# Mutating a nanobody against the protease Prp

The target is the ribosomal processing cysteine protease Prp from Erysipelotrichaceae: MVKVNVKHKENKVISLTMKGHADFAEEGQDLVCAGASSIVVGMMNALGEMAPETCDFLMKKGHVEILVKKVCDHNQILLEALIYQLKTLQETYSQYITIIEQEV

The starting nanobody, numbered sequentially along its chain, is: QVQLVESGGGLVQAGGSLRLSCAASGSIGSIIYQGWYRQAPGKQRELVATITALGRTYYADSVKGRFTISRDNAKNTVYLQMNSLKPEDTAVYYCRHAAFKGEEIINYWGQGTQVTVSS

This is the structural model for those sequences.
């Protein structure tokens, strides 16, 4: 199961955490893990290119974290697009990915 | 493993110039961005300049128009050209690289090089 937790403050995305592992389980789980990882890695590169130094990134096996240090228009548009892409994946593979959003 | 080595610091008169270099001693992976930070005594470390993977540059307001960041990918080296130096630019300058290496993100930091601008 891929678990995504999105935190909002004052209608701004301030963090995204993705946890899960590419366990040697069913093909559907491996597909979702690869898809979610590709979406998040691509977006971290976009954040680094279009809004450098505004987010902190952590990435290691089974754990990805994006922390917004300074809110700006570019990182908000990119993070909202990231969330939308992950929700698109969830529409097809809801048993393999869960997305929780909360206001803090 | 990979080390970032800064060089080119030193003592200079106000209005002078210095060129800092940051050489990487090995493969740093896929760059997200590379940059320079500085820390004056008793102050927090602050961003000075950043260069992105595609070569876009960003500068702190305090150095804009005076400092230029550049990169030589063949030499695995990032530069900071510092012109019109002021006593307020006195600090230890650190280079930083953020990169993907395998399935991880690694933040590389140099040990720093002292820049002292006398009035």
């Amino acid at each position: 199961m891929v678990k995504v937790n999105v935190k909002h403050k004052e209608n701004k995305v301030i963090s995204l955490t993705m946890k899960g592992h590419a366990d040697f389980a069913e093909e559907g789980q491996d597909l979702v893990c690869a898809g979610a990882s590709s979406i998040v890695v691509g977006m971290m590169n976009a954040l680094g290119e279009m809004a450098p130094e505004t987010c902190d990134f952590l990435m290691k096996k089974g754990h990805v974290e994006i922390l917004v240090k300074k809110v700006c228009d570019h990182n908000q548009i990119l993070l909202e697009a990231l969330i939308y892409q992950l929700k698109t994946l969830q529409e097809t593979y809801s048993q393999y990915i869960t997305i929780i959003e909360q206001e803090v | 493993q990979v080390q970032l080595v800064e060089s080119g610091g030193g003592l200079v008169q106000a209005g002078g110039s210095l060129r800092l270099s940051c050489a990487a001693s090995g493969s740093i992976g896929s760059i997200i961005y590379q940059g320079w930070y500085r820390q004056a005594p008793g102050k927090q470390r602050e961003l000075v300049a950043t260069i992105t993977a595609l070569g876009r540059t960003y500068y702190a307001d305090s150095v804009k128009g005076r400092f230029t960041i550049s990169r030589d990918n063949a030499k695995n080296t990032v530069y900071l050209q510092m012109n019109s130096l002021k006593p307020e630019d006195t600090a230890v300058y650190y280079c930083r690289h953020a990169a993907f290496k395998g399935e991880e993100i690694i933040n590389y930091w140099g040990q720093g090089t002292q820049v002292t601008v006398s009035s």

All structures and binding effects described here are computational predictions, not measurements.

1. Probably, Tyr58Ser leaves the binder holding the target less tightly than the starting design, our first baseline. In CDR2, Tyr58 rests against Pro52 in a target loop, while the mutant cannot be placed reliably. Aromatic rings pair well with proline, and serine is likely too small to substitute.

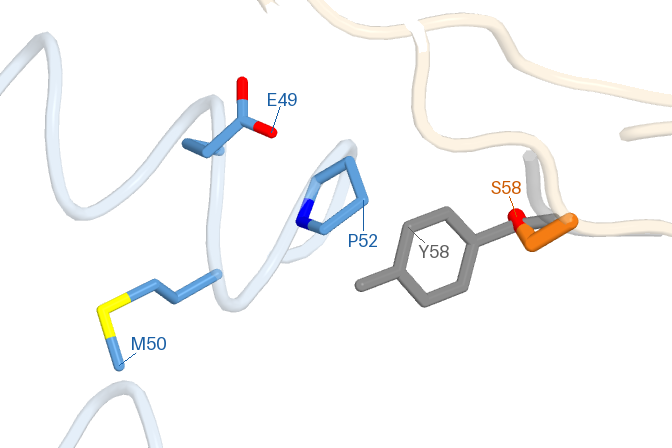
Tyr58Ser near target Glu49, Met50 and Pro52, with the old side chain gray, the new one orange and target residues blue. Each close-up shows one of several predicted models, with close polar atoms joined by dashes; a bond that most other predictions lack is treated as absent in the text.

2. For binding to the target, Phe100Leu is predicted to be strongly detrimental. This CDR3 phenylalanine lies against the target's helical Val41, Met44 and Asn45 and its strand residue Met59. With leucine, the binding mode becomes uncertain, suggesting that hydrophobicity alone cannot replace the broad ring.

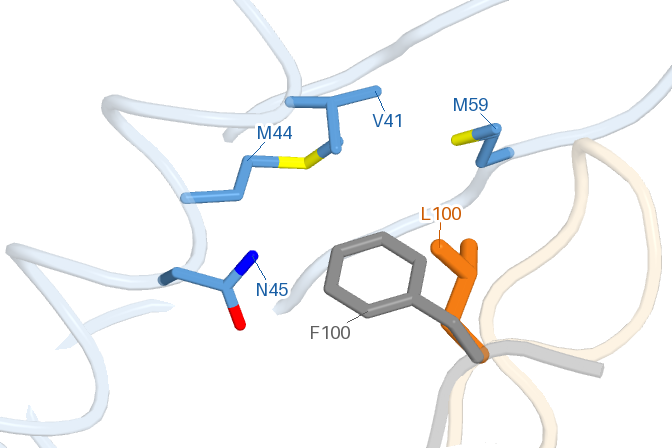
Phe100Leu laid onto the baseline's pose, with target Val41, Met44, Asn45 and Met59.

3. Predicted affinity after Phe100His is essentially unchanged. Histidine gives up phenylalanine's packing but hydrogen-bonds to target Asn45, and the polar bond may offset the loss. The baseline keeps Phe100.

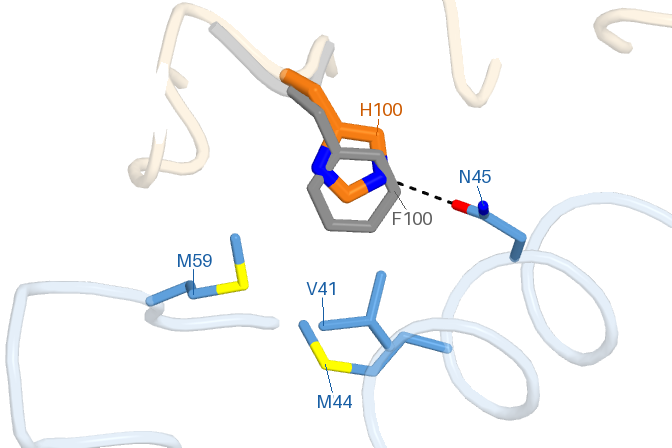
Phe100His beside target Val41, Met44, Asn45 and Met59.

4. Gly55Leu, when placed in the baseline, shifts predicted binding sharply for the worse. Gly55 in CDR2 only grazes target Glu49, and the mutant has no dependable placement. Direct contacts explain little here, but glycine may allow a turn that presents the binder's neighboring Ala53 and Leu54 backbone for hydrogen bonding to Glu49.

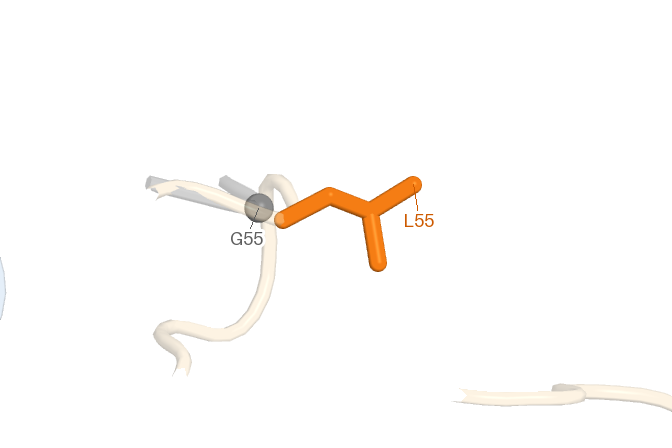
Gly55Leu laid onto the baseline's pose, with no target residue near enough to draw.

5. Set against the baseline, the Tyr33Val mutant is far inferior in computed binding. Tyr33 in CDR1 covers target Gly48, Pro52 and Glu53, where the helix gives way to a loop. Short, branched valine probably cannot span this surface, and the model no longer settles on a complex.

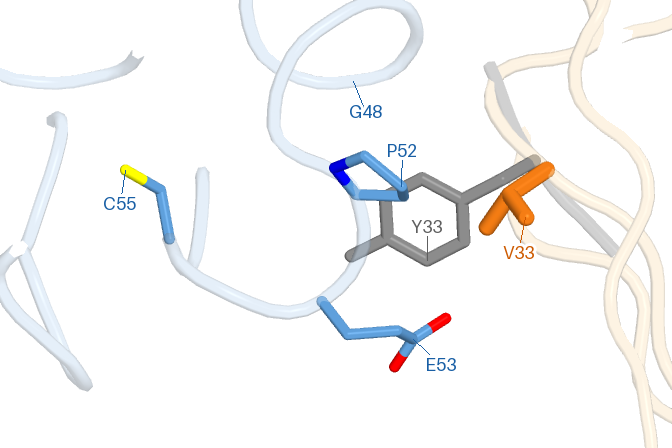
Tyr33Val with target Gly48, Pro52, Glu53 and Cys55.

6. Arg96Thr probably leaves the binder gripping the target much less tightly. Arg96, at the base of CDR3, forms a salt bridge with target Glu53. Threonine has neither the charge nor the reach to do so, and the mutant's position on the target is unresolved.

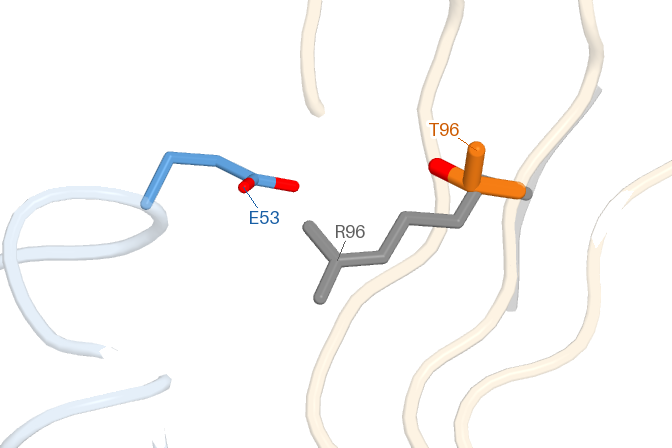
Arg96Thr opposite target Glu53.

7. For target binding, Arg96Tyr is expected to be detrimental. Tyrosine offers length and a hydroxyl, but no positive charge to pair with target Glu53. Again no trustworthy arrangement emerges, which suggests that bulk does not replace the salt bridge.

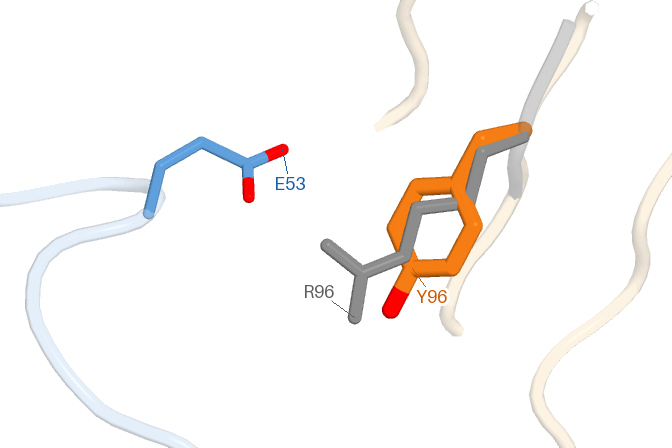
Arg96Tyr opposite target Glu53.

8. Modelled affinity after Ser30Arg is improved. Ser30 in CDR1 has no persistent contact with the target, whereas arginine reaches Asn45 on the target helix and hydrogen-bonds to it. The longer side chain seems to add an interaction without sacrificing one. This mutant becomes the baseline.

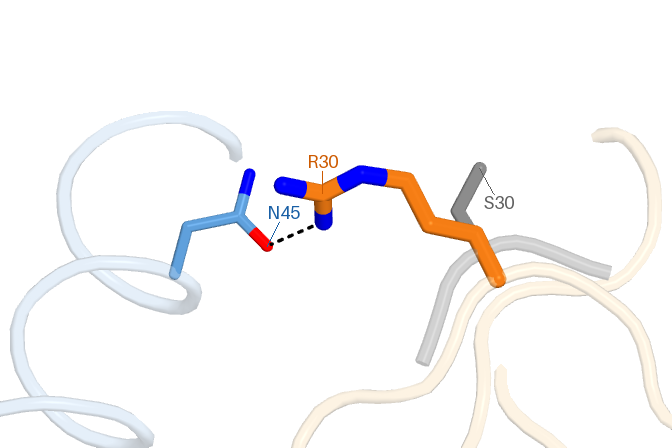
Ser30Arg beside target Asn45.

9. Introduced into the new baseline, Glu103Gly shifts computed binding very unfavorably. Glu103 in CDR3 merely brushes target Met59 and Lys60, yet without it the docking is unreliable. Such slight contacts do not explain the result. Glycine may loosen the loop, or the negative charge may matter near Lys60.

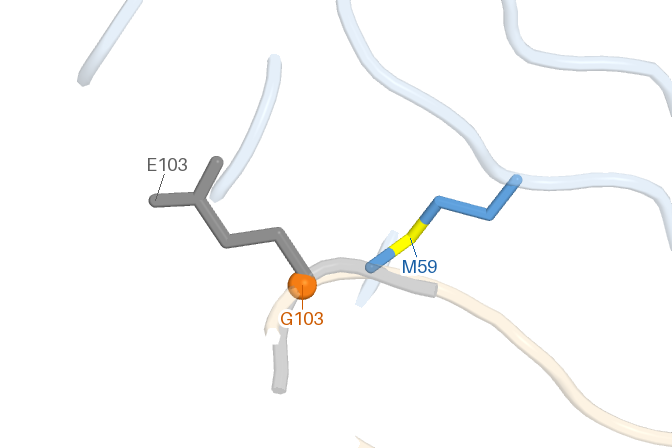
Glu103Gly near target Met59.

10. The Glu103Asp mutant is indistinguishable from the baseline in predicted binding. Aspartate keeps the same faint contact with target Met59 and Lys60. Side-chain length seems unimportant, though this cannot tell us whether charge or loop stiffness matters, since aspartate preserves both better than glycine. Glu103 stays.

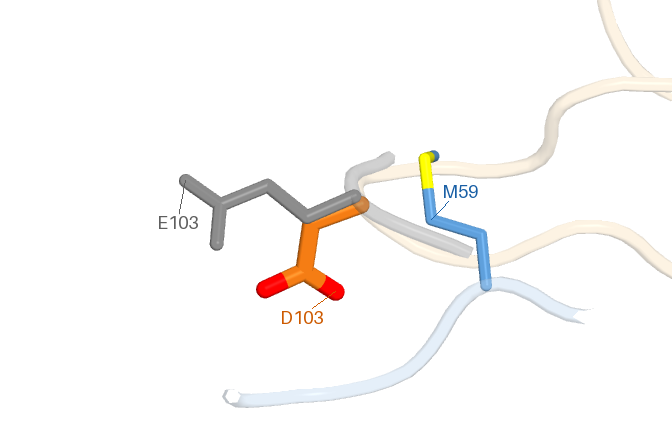
Glu103Asp near target Met59.

11. Most likely, Arg96Lys leaves the binder less tightly bound. Lysine retains the salt bridge to target Glu53, and arginine's close approach to the like-charged target Lys69 disappears, so the contacts alone do not account for the decline. With threonine and tyrosine also faring worse, arginine's broad, forked guanidinium group may be the best fit for Glu53.

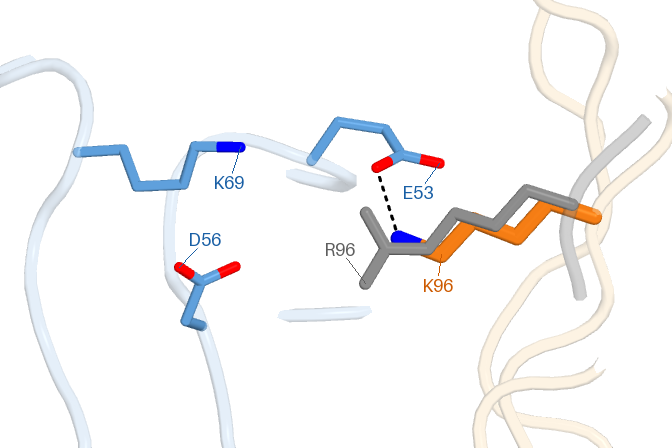
Arg96Lys with target Glu53, Asp56 and Lys69.

12. For binding to the target, Ala98Leu is predicted to be highly beneficial. Ala98 in CDR3 makes no lasting contact, but leucine nestles against Phe57 on the target strand. The binder's Tyr33 also gains a hydrogen bond to the backbone of target Glu53, and its Thr50 gains one to the same residue. Meanwhile, binder Tyr37 loses its packing against Glu53, and Arg96 is no longer close to target Lys69. Filling a hydrophobic gap plausibly helps the whole interface settle. The baseline is now Ser30Arg + Ala98Leu.

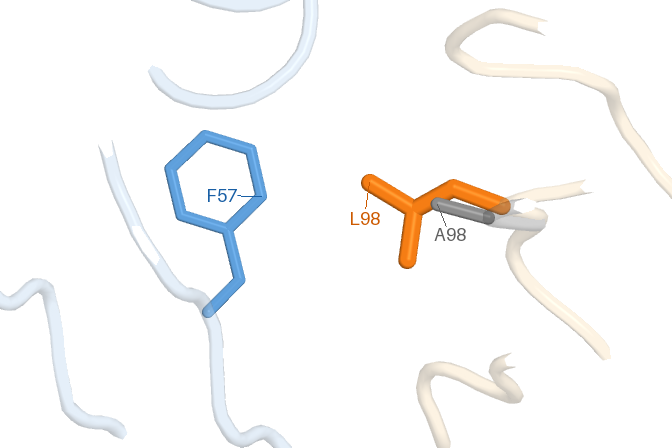
Ala98Leu beside target Phe57.

13. Computed affinity after Phe100Trp is about the same. Tryptophan keeps the packing against target Val41, Met44 and Met59 and hydrogen-bonds to Asn45, while the binder's Ile32 moves from target Phe57 to Gly48. The site appears to accept a larger ring without rewarding it, so Phe100 remains.

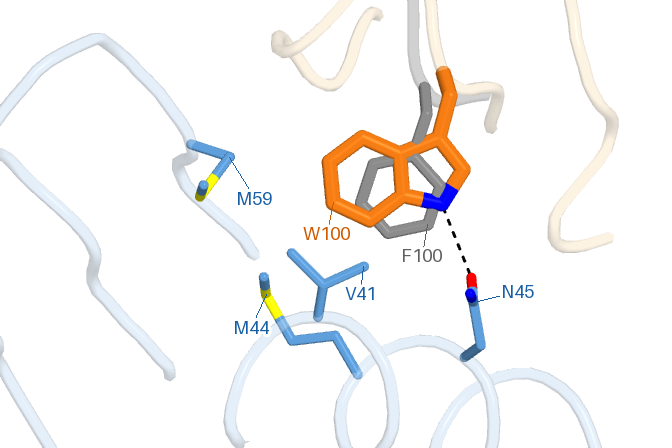
Phe100Trp among target Val41, Met44, Asn45 and Met59.

14. Phe100Leu, placed this time in the double-mutant baseline, shifts predicted binding unfavorably. Leucine reaches only target Met59, losing Val41, Met44 and Asn45, and the binder's Ile32 parts from target Phe57. Since histidine and tryptophan are tolerated, a flat aromatic ring that engages the helix seems to be what counts.

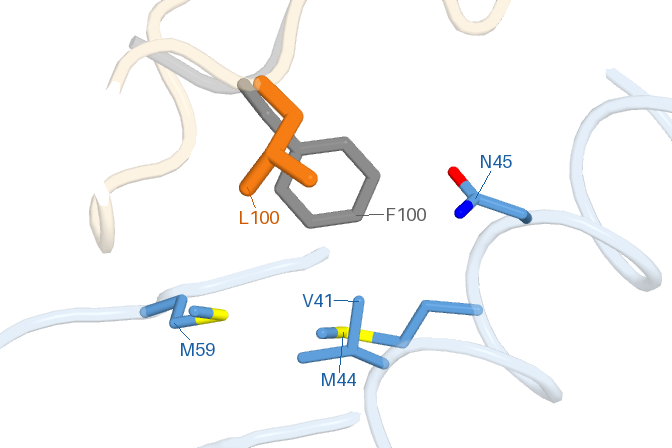
Phe100Leu in the double mutant, with target Val41, Met44, Asn45 and Met59.

15. Compared with the baseline, the Ile105Val mutant is about equal in modelled binding. Ile105 in CDR3 contacts target Met44, Phe57 and Met59 and makes a backbone-to-backbone hydrogen bond with Met59. Valine keeps only the bond and the packing with Met59, suggesting that these matter most. Ile105 is retained.

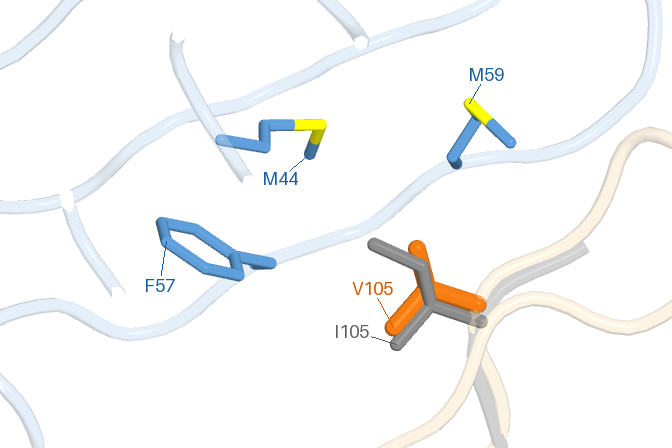
Ile105Val with target Met44, Phe57 and Met59.

16. Probably, Leu98Phe leaves the binder with a weaker hold on the target. Phenylalanine still meets target Phe57, but the binder's Arg56 in CDR2 loses its salt bridge to target Glu49. Alanine seems too small here, while a rigid ring may be bulky enough to nudge the binder out of alignment.

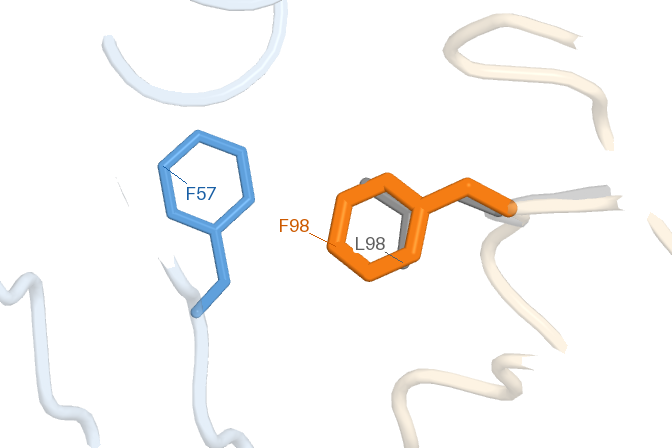
Leu98Phe beside target Phe57.

17. For target binding, Thr52Lys is expected to be severely detrimental. The binder's Thr52 in CDR2 hydrogen-bonds to target Glu49 and fits against both Glu49 and Pro52. No credible complex emerges with lysine. Although its charge complements glutamate, its long side chain probably finds no room.

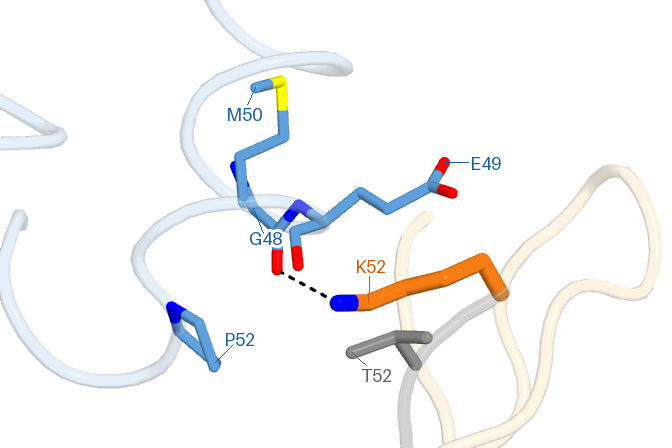
Thr52Lys with target Gly48, Glu49, Met50 and Pro52.

18. Predicted affinity after Gly102Ile is reduced. Gly102 in CDR3 skims target Met59, while isoleucine makes no consistent contact, and the binder's Ile32 loses touch with target Phe57. A branched side chain may restrict the loop's backbone while offering nothing in return.

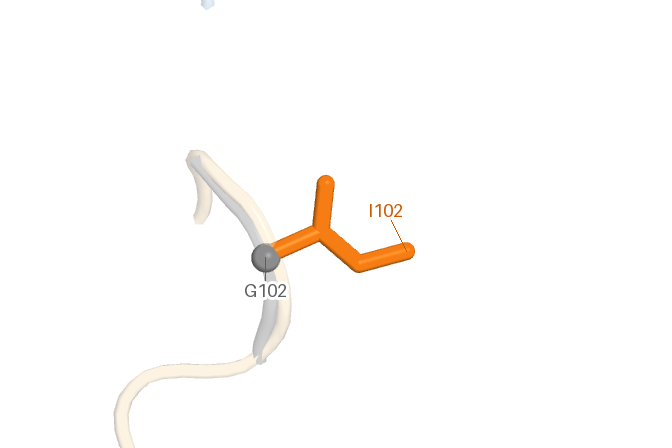
Gly102Ile, with no target residue near enough to draw.

The best design is Ser30Arg + Ala98Leu, predicted to bind far better than the start: QVQLVESGGGLVQAGGSLRLSCAASGSIGRIIYQGWYRQAPGKQRELVATITALGRTYYADSVKGRFTISRDNAKNTVYLQMNSLKPEDTAVYYCRHLAFKGEEIINYWGQGTQVTVSS

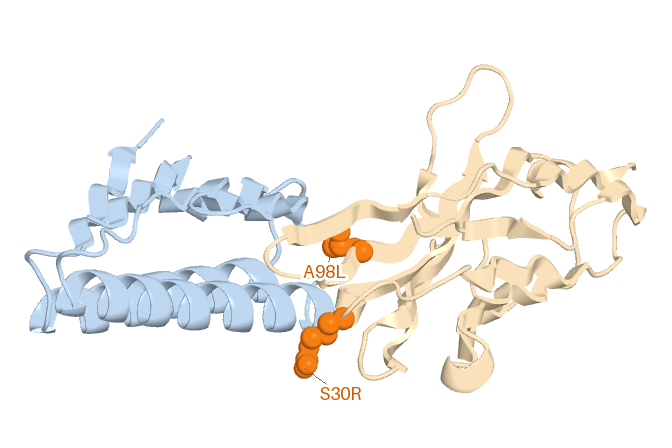
The final complex, with the target pale blue, the binder pale orange and the Arg30 and Leu98 side chains as orange spheres.

The predictions favor a binder that engages both the acidic and the hydrophobic parts of this site. Target Glu53 is best served by arginine at binder position 96, supported by hydrogen bonds from Tyr33, Tyr37 and Thr50. Target Glu49 takes hydrogen bonds from the compact Thr52 and the CDR2 backbone, plus a salt bridge from Arg56. Between these glutamates, target Pro52 suits the broad tyrosines at binder positions 33 and 58.

On the hydrophobic side, the models prefer leucine at binder position 98 against target Phe57, and an aromatic ring at 100 facing target Val41, Met44, Asn45 and Met59. Either isoleucine or valine serves at 105, whose backbone pairs with Met59. Arginine at 30 is also favored, although its hydrogen bond to target Asn45 is not a steady feature of the final model.

The predictions argue against shrinking the tyrosines at 33 and 58, replacing Arg96 even with lysine, or using lysine at 52, phenylalanine at 98 or leucine at 100. They also favor keeping glycine at 55 and 102 and an acidic residue at 103, positions that appear to matter despite having little contact with the target.